User: What surface does this nanobody cover on its target, a DUF3077 domain-containing protein from Salinicola?

Target: MSQNITQPSIITLMRAADFEQISLVTTTRTFSICMNHNSAIAFGLEAAISRAVDAGECDGNTLQQMHAGAQLLAERLRQQARDMEELTGTLAALQSKARSHE

Starting nanobody: DVQLVESGGGSVQAGGSLRLSCAASGKTLSGYTMGWFRQAPGKEREGVAAGFDFGGDTYYADSVKGRFTVSLDNAENTVYLQMNSLKPEDTALYYCAARPSSFFITLSPEKYNYWGQGTQVTVSS

Predicted complex (target, then binder):
Amino acid sequence: MSQNITQPSIITLMRAADFEQISLVTTTRTFSICMNHNSAIAFGLEAAISRAVDAGECDGNTLQQMHAGAQLLAERLRQQARDMEELTGTLAALQSKARSHE
Amino acid sequence: DVQLVESGGGSVQAGGSLRLSCAASGKTLSGYTMGWFRQAPGKEREGVAAGFDFGGDTYYADSVKGRFTVSLDNAENTVYLQMNSLKPEDTALYYCAARPSSFFITLSPEKYNYWGQGTQVTVSS
Repeated sequence: MSQNITQPSIITLMRAADFEQISLVTTTRTFSICMNHNSAIAFGLEAAISRAVDAGECDGNTLQQMHAGAQLLAERLRQQARDMEELTGTLAALQSKARSHE
Repeated sequence: DVQLVESGGGSVQAGGSLRLSCAASGKTLSGYTMGWFRQAPGKEREGVAAGFDFGGDTYYADSVKGRFTVSLDNAENTVYLQMNSLKPEDTALYYCAARPSSFFITLSPEKYNYWGQGTQVTVSS
């Protein structure tokens, strides 16, 4: 690799990631949307638990709704954590490739 | 497990329109990231559109951008693909696919876990 390669920038790394069918801008946007959806699920779950605590009891319908919400949130967080591991690996590989030319 | 059934395929002349549906059962779509794919005879399956998680952005393959539109109806647990200005090269078996909700928008078929049976779209010149 020649020394005429300009130093990599965040913009250069983002363009390389786009070449892998991943737009960093789009990915960070969808991450924010996913976190907002997760927050909404968590808020709804907290509200349901708070009502059950205040009442001192929880009927079966409310318990099933809380279980479904917790299950959905857990499944989403597991997949999105795997997504983040994949993104980190991709970015590390792109960063390593760019540094090998400096 | 989510189960997916596509419908709405058919034959149309070039320049025409079709609307495909992907009805989901077993689980609500709100827990999944969805995609549309297609496979023409003798070719590999390719992504058409992806990434509709409760108002998430939709990514389209360049070959269909501006002509195809995805929409979601949570009440019907159904994803739609509106296909306008159809061309003979759009002829293919069209699939919807799902994966657990992800912040990646991807057209890579290997990232998707659940698939429908497909619906045929034929565009004649």

Expert: It covers a mostly helical patch and a short adjoining loop. Its CDR3 reaches hydrophobic target residues such as Phe31, Met84 and Leu87, beside the acidic Asp83 and Glu86. Numbering is sequential along each chain, not by an antibody scheme. All structures and binding changes here are computed, with no measurement to confirm them.

User: Each trial modifies the parent sequence, meaning the best design so far. Summarise the binding consequence of F54Q with R99S.

Expert: Reduced binding is predicted. In the parent, CDR2's Phe54 rests against target His37, and CDR3's Arg99 forms a salt bridge with target Asp83. The variant cannot be placed reliably. Losing the ring, the charge or both could be responsible.

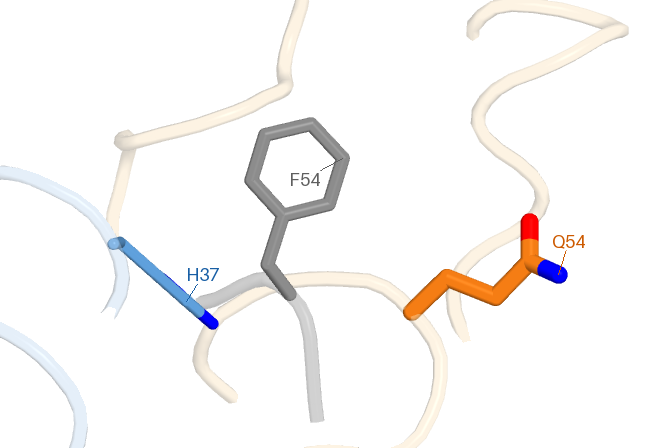
F54Q near target His37, with the old side chain gray, the new one orange and target residues blue. Here and below, any dashes link polar atoms that lie close in one sampled model; a bond that most other predictions lack is treated as absent in the text.

User: What's the likely effect of F52L?

Expert: Likely a large gain in binding. CDR2's Phe52 has no consistent target contact, whereas leucine meets target Thr30. In CDR3, Pro100's backbone gains a hydrogen bond to target Gln79, Ser101 gains one to target Asp83, and Ser102 now bonds that aspartate through its backbone instead of its side chain. The smaller hydrophobic residue may let the loops settle better. F52L joins the parent sequence.

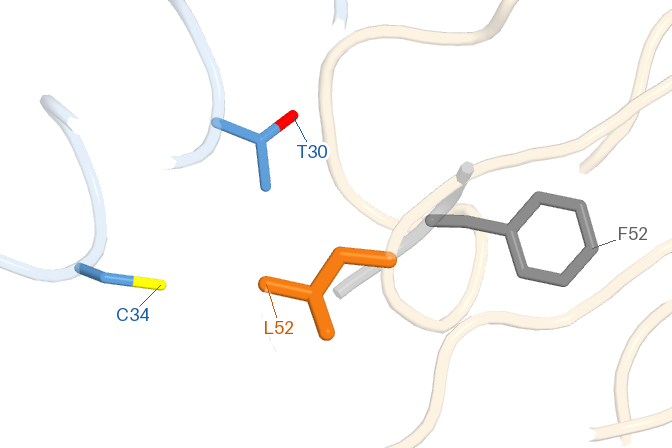
F52L with target Thr30 and Cys34.

User: Classify L107Q with K111D for interface affinity: enhancing, neutral or detrimental?

Expert: Strongly detrimental, by prediction. CDR3's Leu107 lies against target Gln21 and bonds to it backbone to backbone, while Lys111 pairs with target Glu86. No dependable complex emerges for the variant. Aspartate might repel that glutamate, though the glutamine could also contribute.

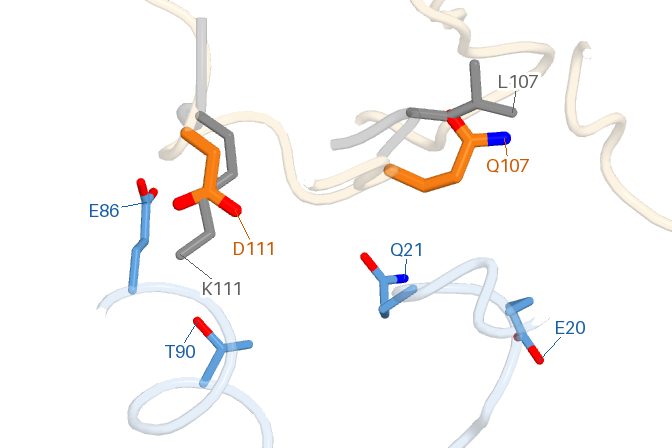
L107Q and K111D with target Glu20, Gln21, Glu86 and Thr90.

User: Up, down or flat: how does S101H with L107S affect binding?

Expert: Sharply down, as modelled. Binder Ser101's hydrogen bond to target Asp83 gives way to histidine contacts with target Glu75, Arg76, Gln79 and Gln80. Ser107 hydrogen-bonds to target Gln21, but leucine's backbone pairing is gone. Binder Tyr59 also leaves target Thr26, and Pro100 loses its bond to target Gln79. The new contacts, including a salt bridge from binder Arg99 to target Asp83, apparently do not compensate.

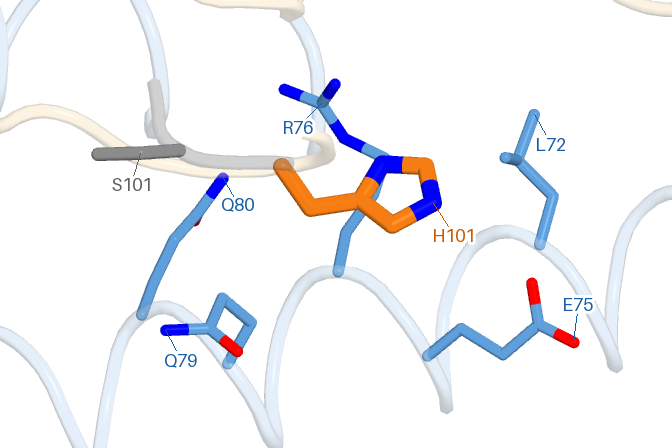
S101H with target Glu75, Arg76, Gln79 and Gln80.

User: Would you expect T106L with S108Y to loosen the binder's hold?

Expert: Yes, it is predicted to loosen greatly. CDR3's Thr106 and Ser108 hydrogen-bond to the backbone of target Gln21 and Glu20, respectively. The variant's placement is uncertain, but larger side chains may fit poorly where small hydroxyl-bearing ones approach the target's main chain.

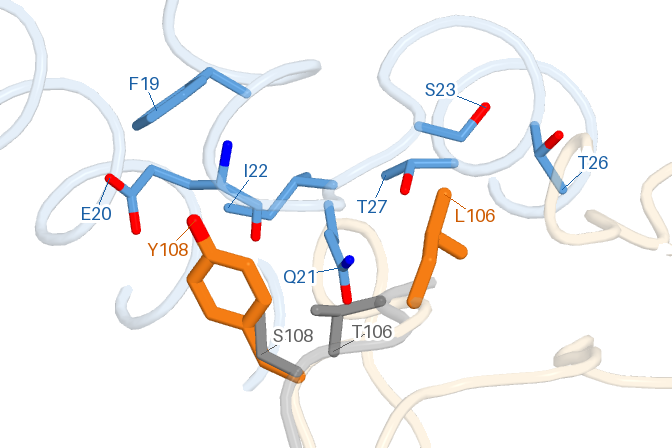
T106L and S108Y with target Glu20, Gln21, Ile22 and Ser23.

User: Summarise what Y59T with F103Y does to binding.

Expert: It reduces predicted binding. CDR2's Tyr59 spans target Gln21, Ile22, Ser23 and Thr26; threonine keeps only the last two, adding a hydrogen bond to Ser23. CDR3's Phe103 sits among target Thr30, Phe31, Gln80, Asp83 and Met84. Tyrosine keeps these neighbours, reaches target Cys34 and bonds to the backbone of target Gln80 and Met84. The cost may be lost coverage at 59 or burial of a hydroxyl at 103.

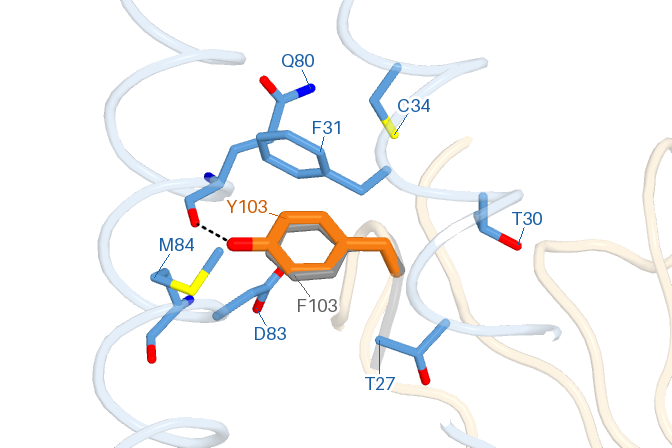
F103Y with target Thr30, Phe31, Cys34, Gln80 and Met84.

User: What's the likely effect of R99E with S108K?

Expert: Likely a large loss in binding, with no trustworthy pose. In the current parent, Arg99 pairs with target Glu86, so glutamate would bring like charges together. Lysine also removes the hydroxyl through which binder Ser108 reaches target Glu20's backbone. Either could matter.

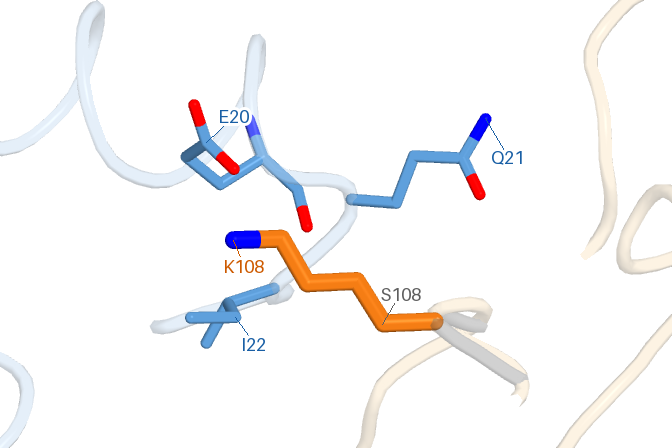
S108K with target Glu20, Gln21 and Ile22.

User: Is Y59L with F103V enhancing, neutral or detrimental?

Expert: It is predicted to be highly detrimental, and the binding mode is unresolved. Both substitutions keep hydrophobic character but remove a ring. Leucine may cover less of the target loop than binder Tyr59, and valine may be too short to reach target Phe31 and Met84.

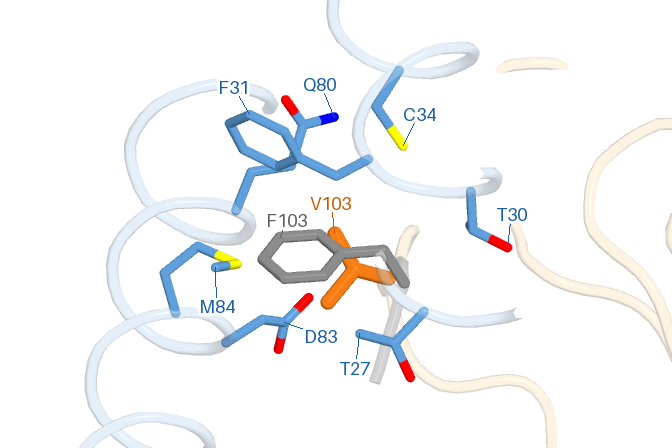
F103V with target Thr30, Phe31, Gln80 and Met84.

User: Up, down or flat for G56E?

Expert: Down, in the prediction. CDR2's Gly56 makes no lasting target contact, while glutamate gains a backbone hydrogen bond to target Arg29. Binder Ser102 gains a bond to target Asp83, but Pro100 and Ser101 lose theirs to target Gln79 and Asp83. Glycine's flexibility may help the loops seat together.

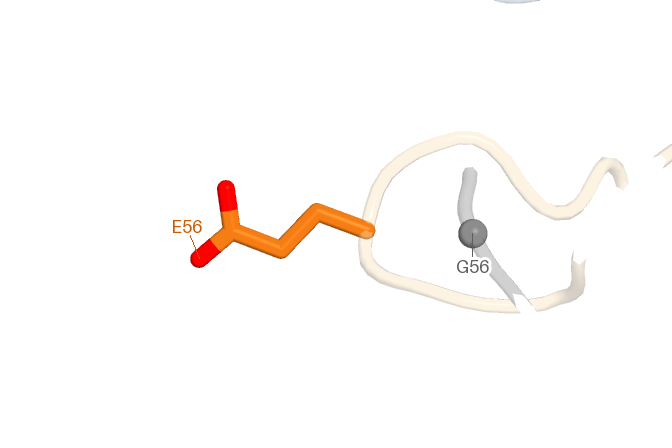
G56E, with no target residue near enough to be drawn.

User: Would T58H with I105S loosen the hold?

Expert: Yes, a much looser hold is expected, without a credible pose. CDR2's Thr58 only grazes target Thr26. CDR3's Ile105 nestles against target Thr26, Thr27 and Thr30, and its backbone bonds to target Ser23 and Thr27. Serine offers far less nonpolar surface, although this pair cannot separate that from the histidine's effect.

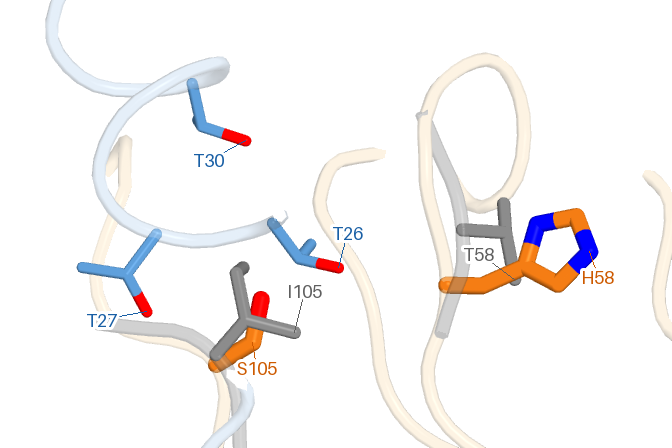
T58H and I105S with target Thr26, Thr27 and Thr30.

User: Summarise the consequence of D57N with F104Y.

Expert: Greatly reduced binding is predicted. CDR2's Asp57 touches target Thr26 and forms a salt bridge with target Arg29; neutral asparagine keeps neither. CDR3's Phe104 contacts target Ile22, Glu86, Leu87 and Thr90, whereas tyrosine meets target Phe19 and Ile22 and hydrogen-bonds to target Asp83. The nanobody shifts, gaining contacts through its Gly31 and Tyr32 but losing Arg99's salt bridge and Tyr59's contacts with target Ser23 and Thr26. Either substitution might drive the move.

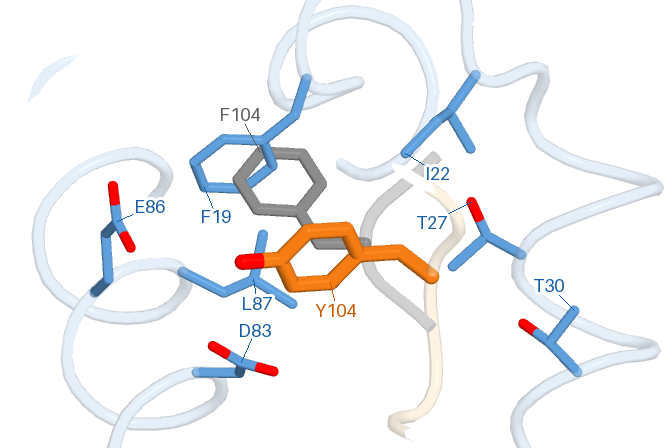
F104Y with target Phe19, Ile22, Asp83, Glu86 and Leu87.

User: What's the likely effect of L52A with Y59L?

Expert: Likely a steep loss in binding. The variant's position is uncertain, but alanine may fall short of target Thr30, which binder Leu52 touches. Tyr59's broad contact with the target loop could suffer too.

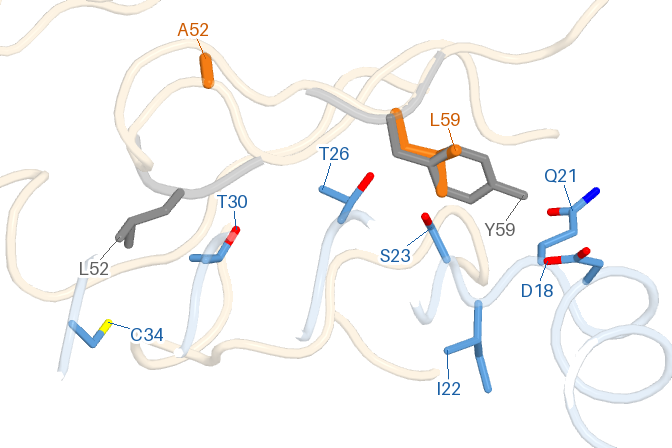
L52A and Y59L with target Gln21, Ile22, Ser23, Thr26 and Thr30.

User: How would you classify Y59H with I105T?

Expert: Detrimental to predicted affinity. Of binder Tyr59's partners, histidine retains only target Ser23. Threonine preserves Ile105's backbone bonds and its contact with target Thr26, but no longer sits snugly against target Thr27 and Thr30. Both smaller, more polar residues cover less surface, which plausibly explains the decline.

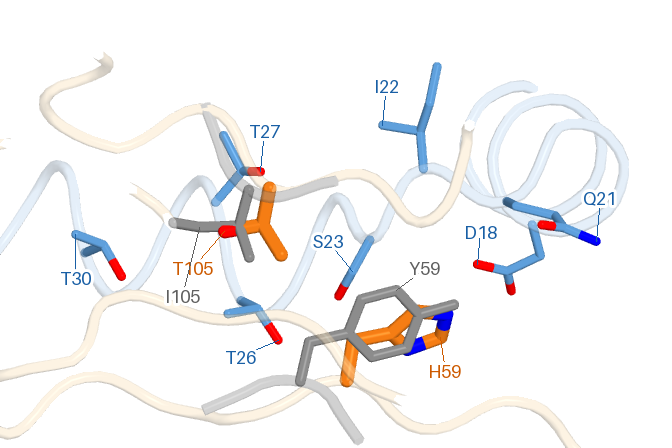
Y59H and I105T with target Ser23, Thr26, Thr27 and Thr30.

User: Up, down or flat for S102V with F103V?

Expert: Far down, as computed, with no convincing complex. Binder Ser102 touches target Gln80 and bonds through its backbone to target Asp83. A branched valine might disturb that geometry, while shortening Phe103 could leave a gap beside target Phe31 and Met84.

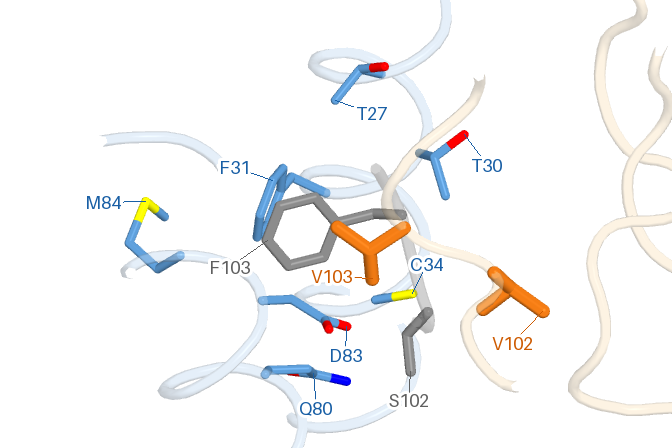
S102V and F103V with target Phe31, Gln80, Asp83 and Met84.

User: Would you expect F104N to loosen the hold?

Expert: Yes, severely, according to the prediction, and no reliable pose remains. This lone substitution isolates binder Phe104. A small polar amide probably cannot replace a ring lying against the hydrophobic target residues Ile22 and Leu87.

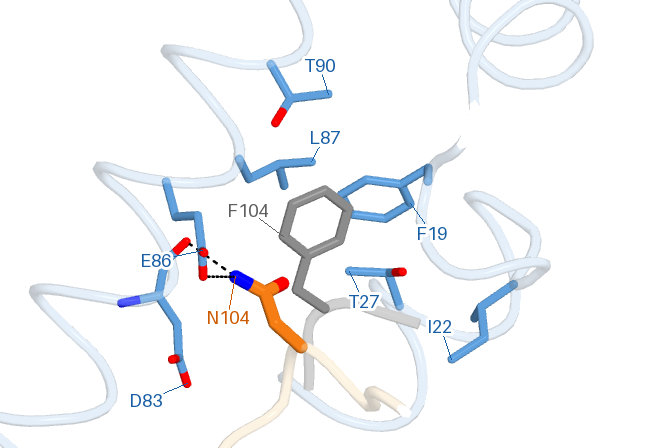
F104N with target Ile22, Glu86, Leu87 and Thr90.

User: Summarise the effect of L52N with T106Y.

Expert: Predicted binding is much reduced, and the arrangement is unclear. Asparagine makes the binder's contact with target Thr30 polar, while tyrosine puts a bulky ring where binder Thr106 bonds to target Gln21's backbone. Their separate effects are unknown.

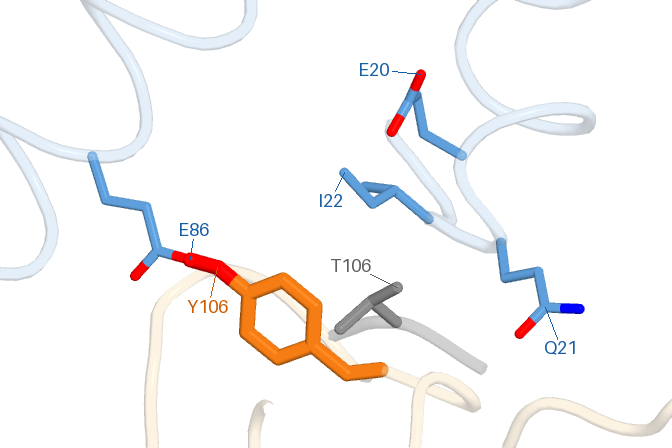
T106Y with target Glu20, Gln21, Ile22 and Glu86.

User: What's the likely effect of I105S alone?

Expert: Likely a large loss in binding, again with no dependable placement. So this substitution is damaging even without T58H. Serine could in principle make the same backbone bonds, suggesting that isoleucine's bulk against the target threonines holds this segment in place. The milder loss in the variant carrying the branched Thr105 fits that reading.

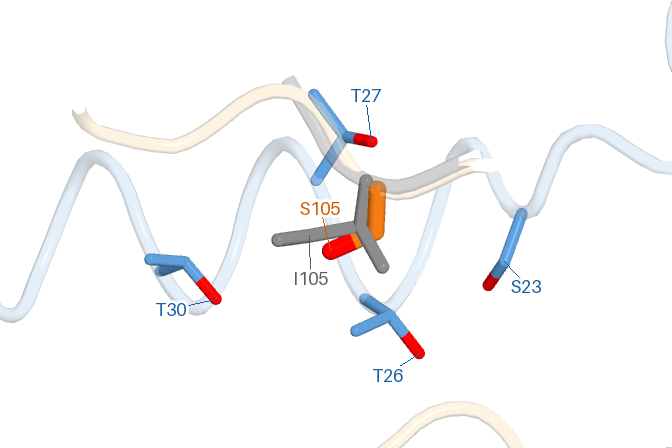
I105S with target Ser23, Thr26, Thr27 and Thr30.

User: Classify S102N with L107Y: enhancing, neutral or detrimental?

Expert: Enhancing, by prediction. Binder Asn102 keeps serine's contacts, reaches target Gln79 and hydrogen-bonds to target Gln80. Tyr107 keeps leucine's contacts with target Gln21, adds target Ile22 and bonds to target Asp18's backbone. Binder Ser108 switches from target Glu20 to Gln21, and Phe104 leaves target Thr90. Extending the contacts while preserving the backbone bonds probably helps, though neither substitution can be credited alone. Both enter the parent sequence.

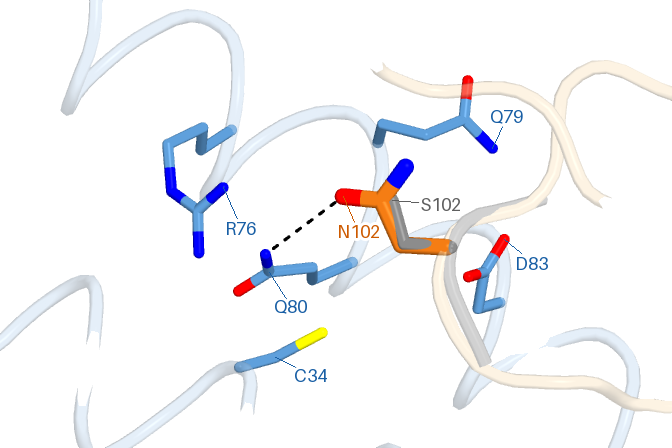
S102N with target Gln79, Gln80 and Asp83.

User: Up, down or flat for D57Q with S108G?

Expert: Down, as modelled. Binder Gln57 stays against target Arg29 but trades target Thr26 for Ile33. Glycine loses Ser108's hydrogen bond to target Gln21 and only brushes that residue. Binder Phe103 gains contact with target Thr27, while Pro100 loses its bond to target Gln79. The lost hydrogen bonds or the missing charge near the arginine may explain the drop.

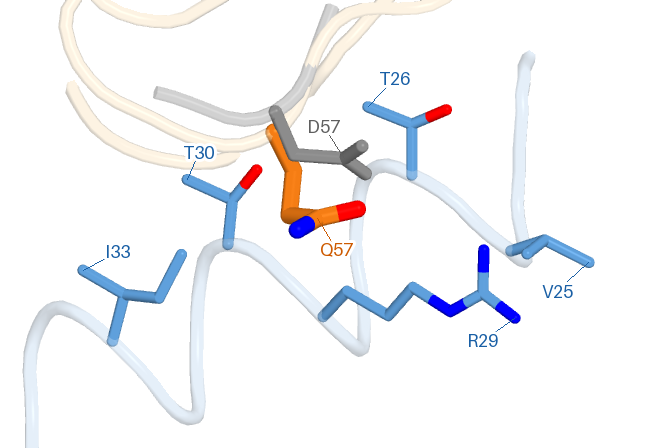
D57Q with target Thr26, Arg29 and Ile33.

User: Which design is best overall?

Expert: The one carrying F52L, S102N and L107Y. It is predicted to bind far better than the start, with moderate confidence in its modelled interface.

Final nanobody: DVQLVESGGGSVQAGGSLRLSCAASGKTLSGYTMGWFRQAPGKEREGVAAGLDFGGDTYYADSVKGRFTVSLDNAENTVYLQMNSLKPEDTALYYCAARPSNFFITYSPEKYNYWGQGTQVTVSS

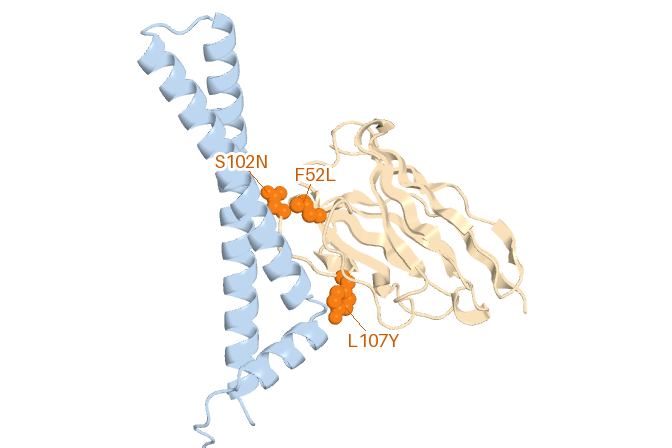
The final complex, with the target pale blue, the binder pale orange and side chains that differ from the start as orange spheres.

User: What does this target want from a binder?

Expert: The predictions favor a hydrophobic CDR3 centre: Phe103 against target Phe31 and Met84, Phe104 against target Ile22 and Leu87, and Ile105 against target Thr26 and Thr27. In CDR2, they favor leucine over phenylalanine at 52, beside target Thr30, and glycine over glutamate at 56.

Around that centre, the preferred design uses Ser101 and Asn102 to bond with target Asp83 and Gln80, and Thr106, Tyr107 and Ser108 to grip the loop at target Gln21. Its positively charged Arg99 and Lys111 face target Glu86, Asp57 sits by target Arg29, and Tyr59 covers target Ser23 and Thr26.

The clearest thing to avoid is a small polar residue at binder position 104 or 105. Paired substitutions also argue, less directly, against losing the rings at 59 and 103, placing acids at 99 or 111, or adding bulk at 106 and 108. A new hydrogen bond is no guarantee of better predicted binding, especially when existing contacts are lost with it.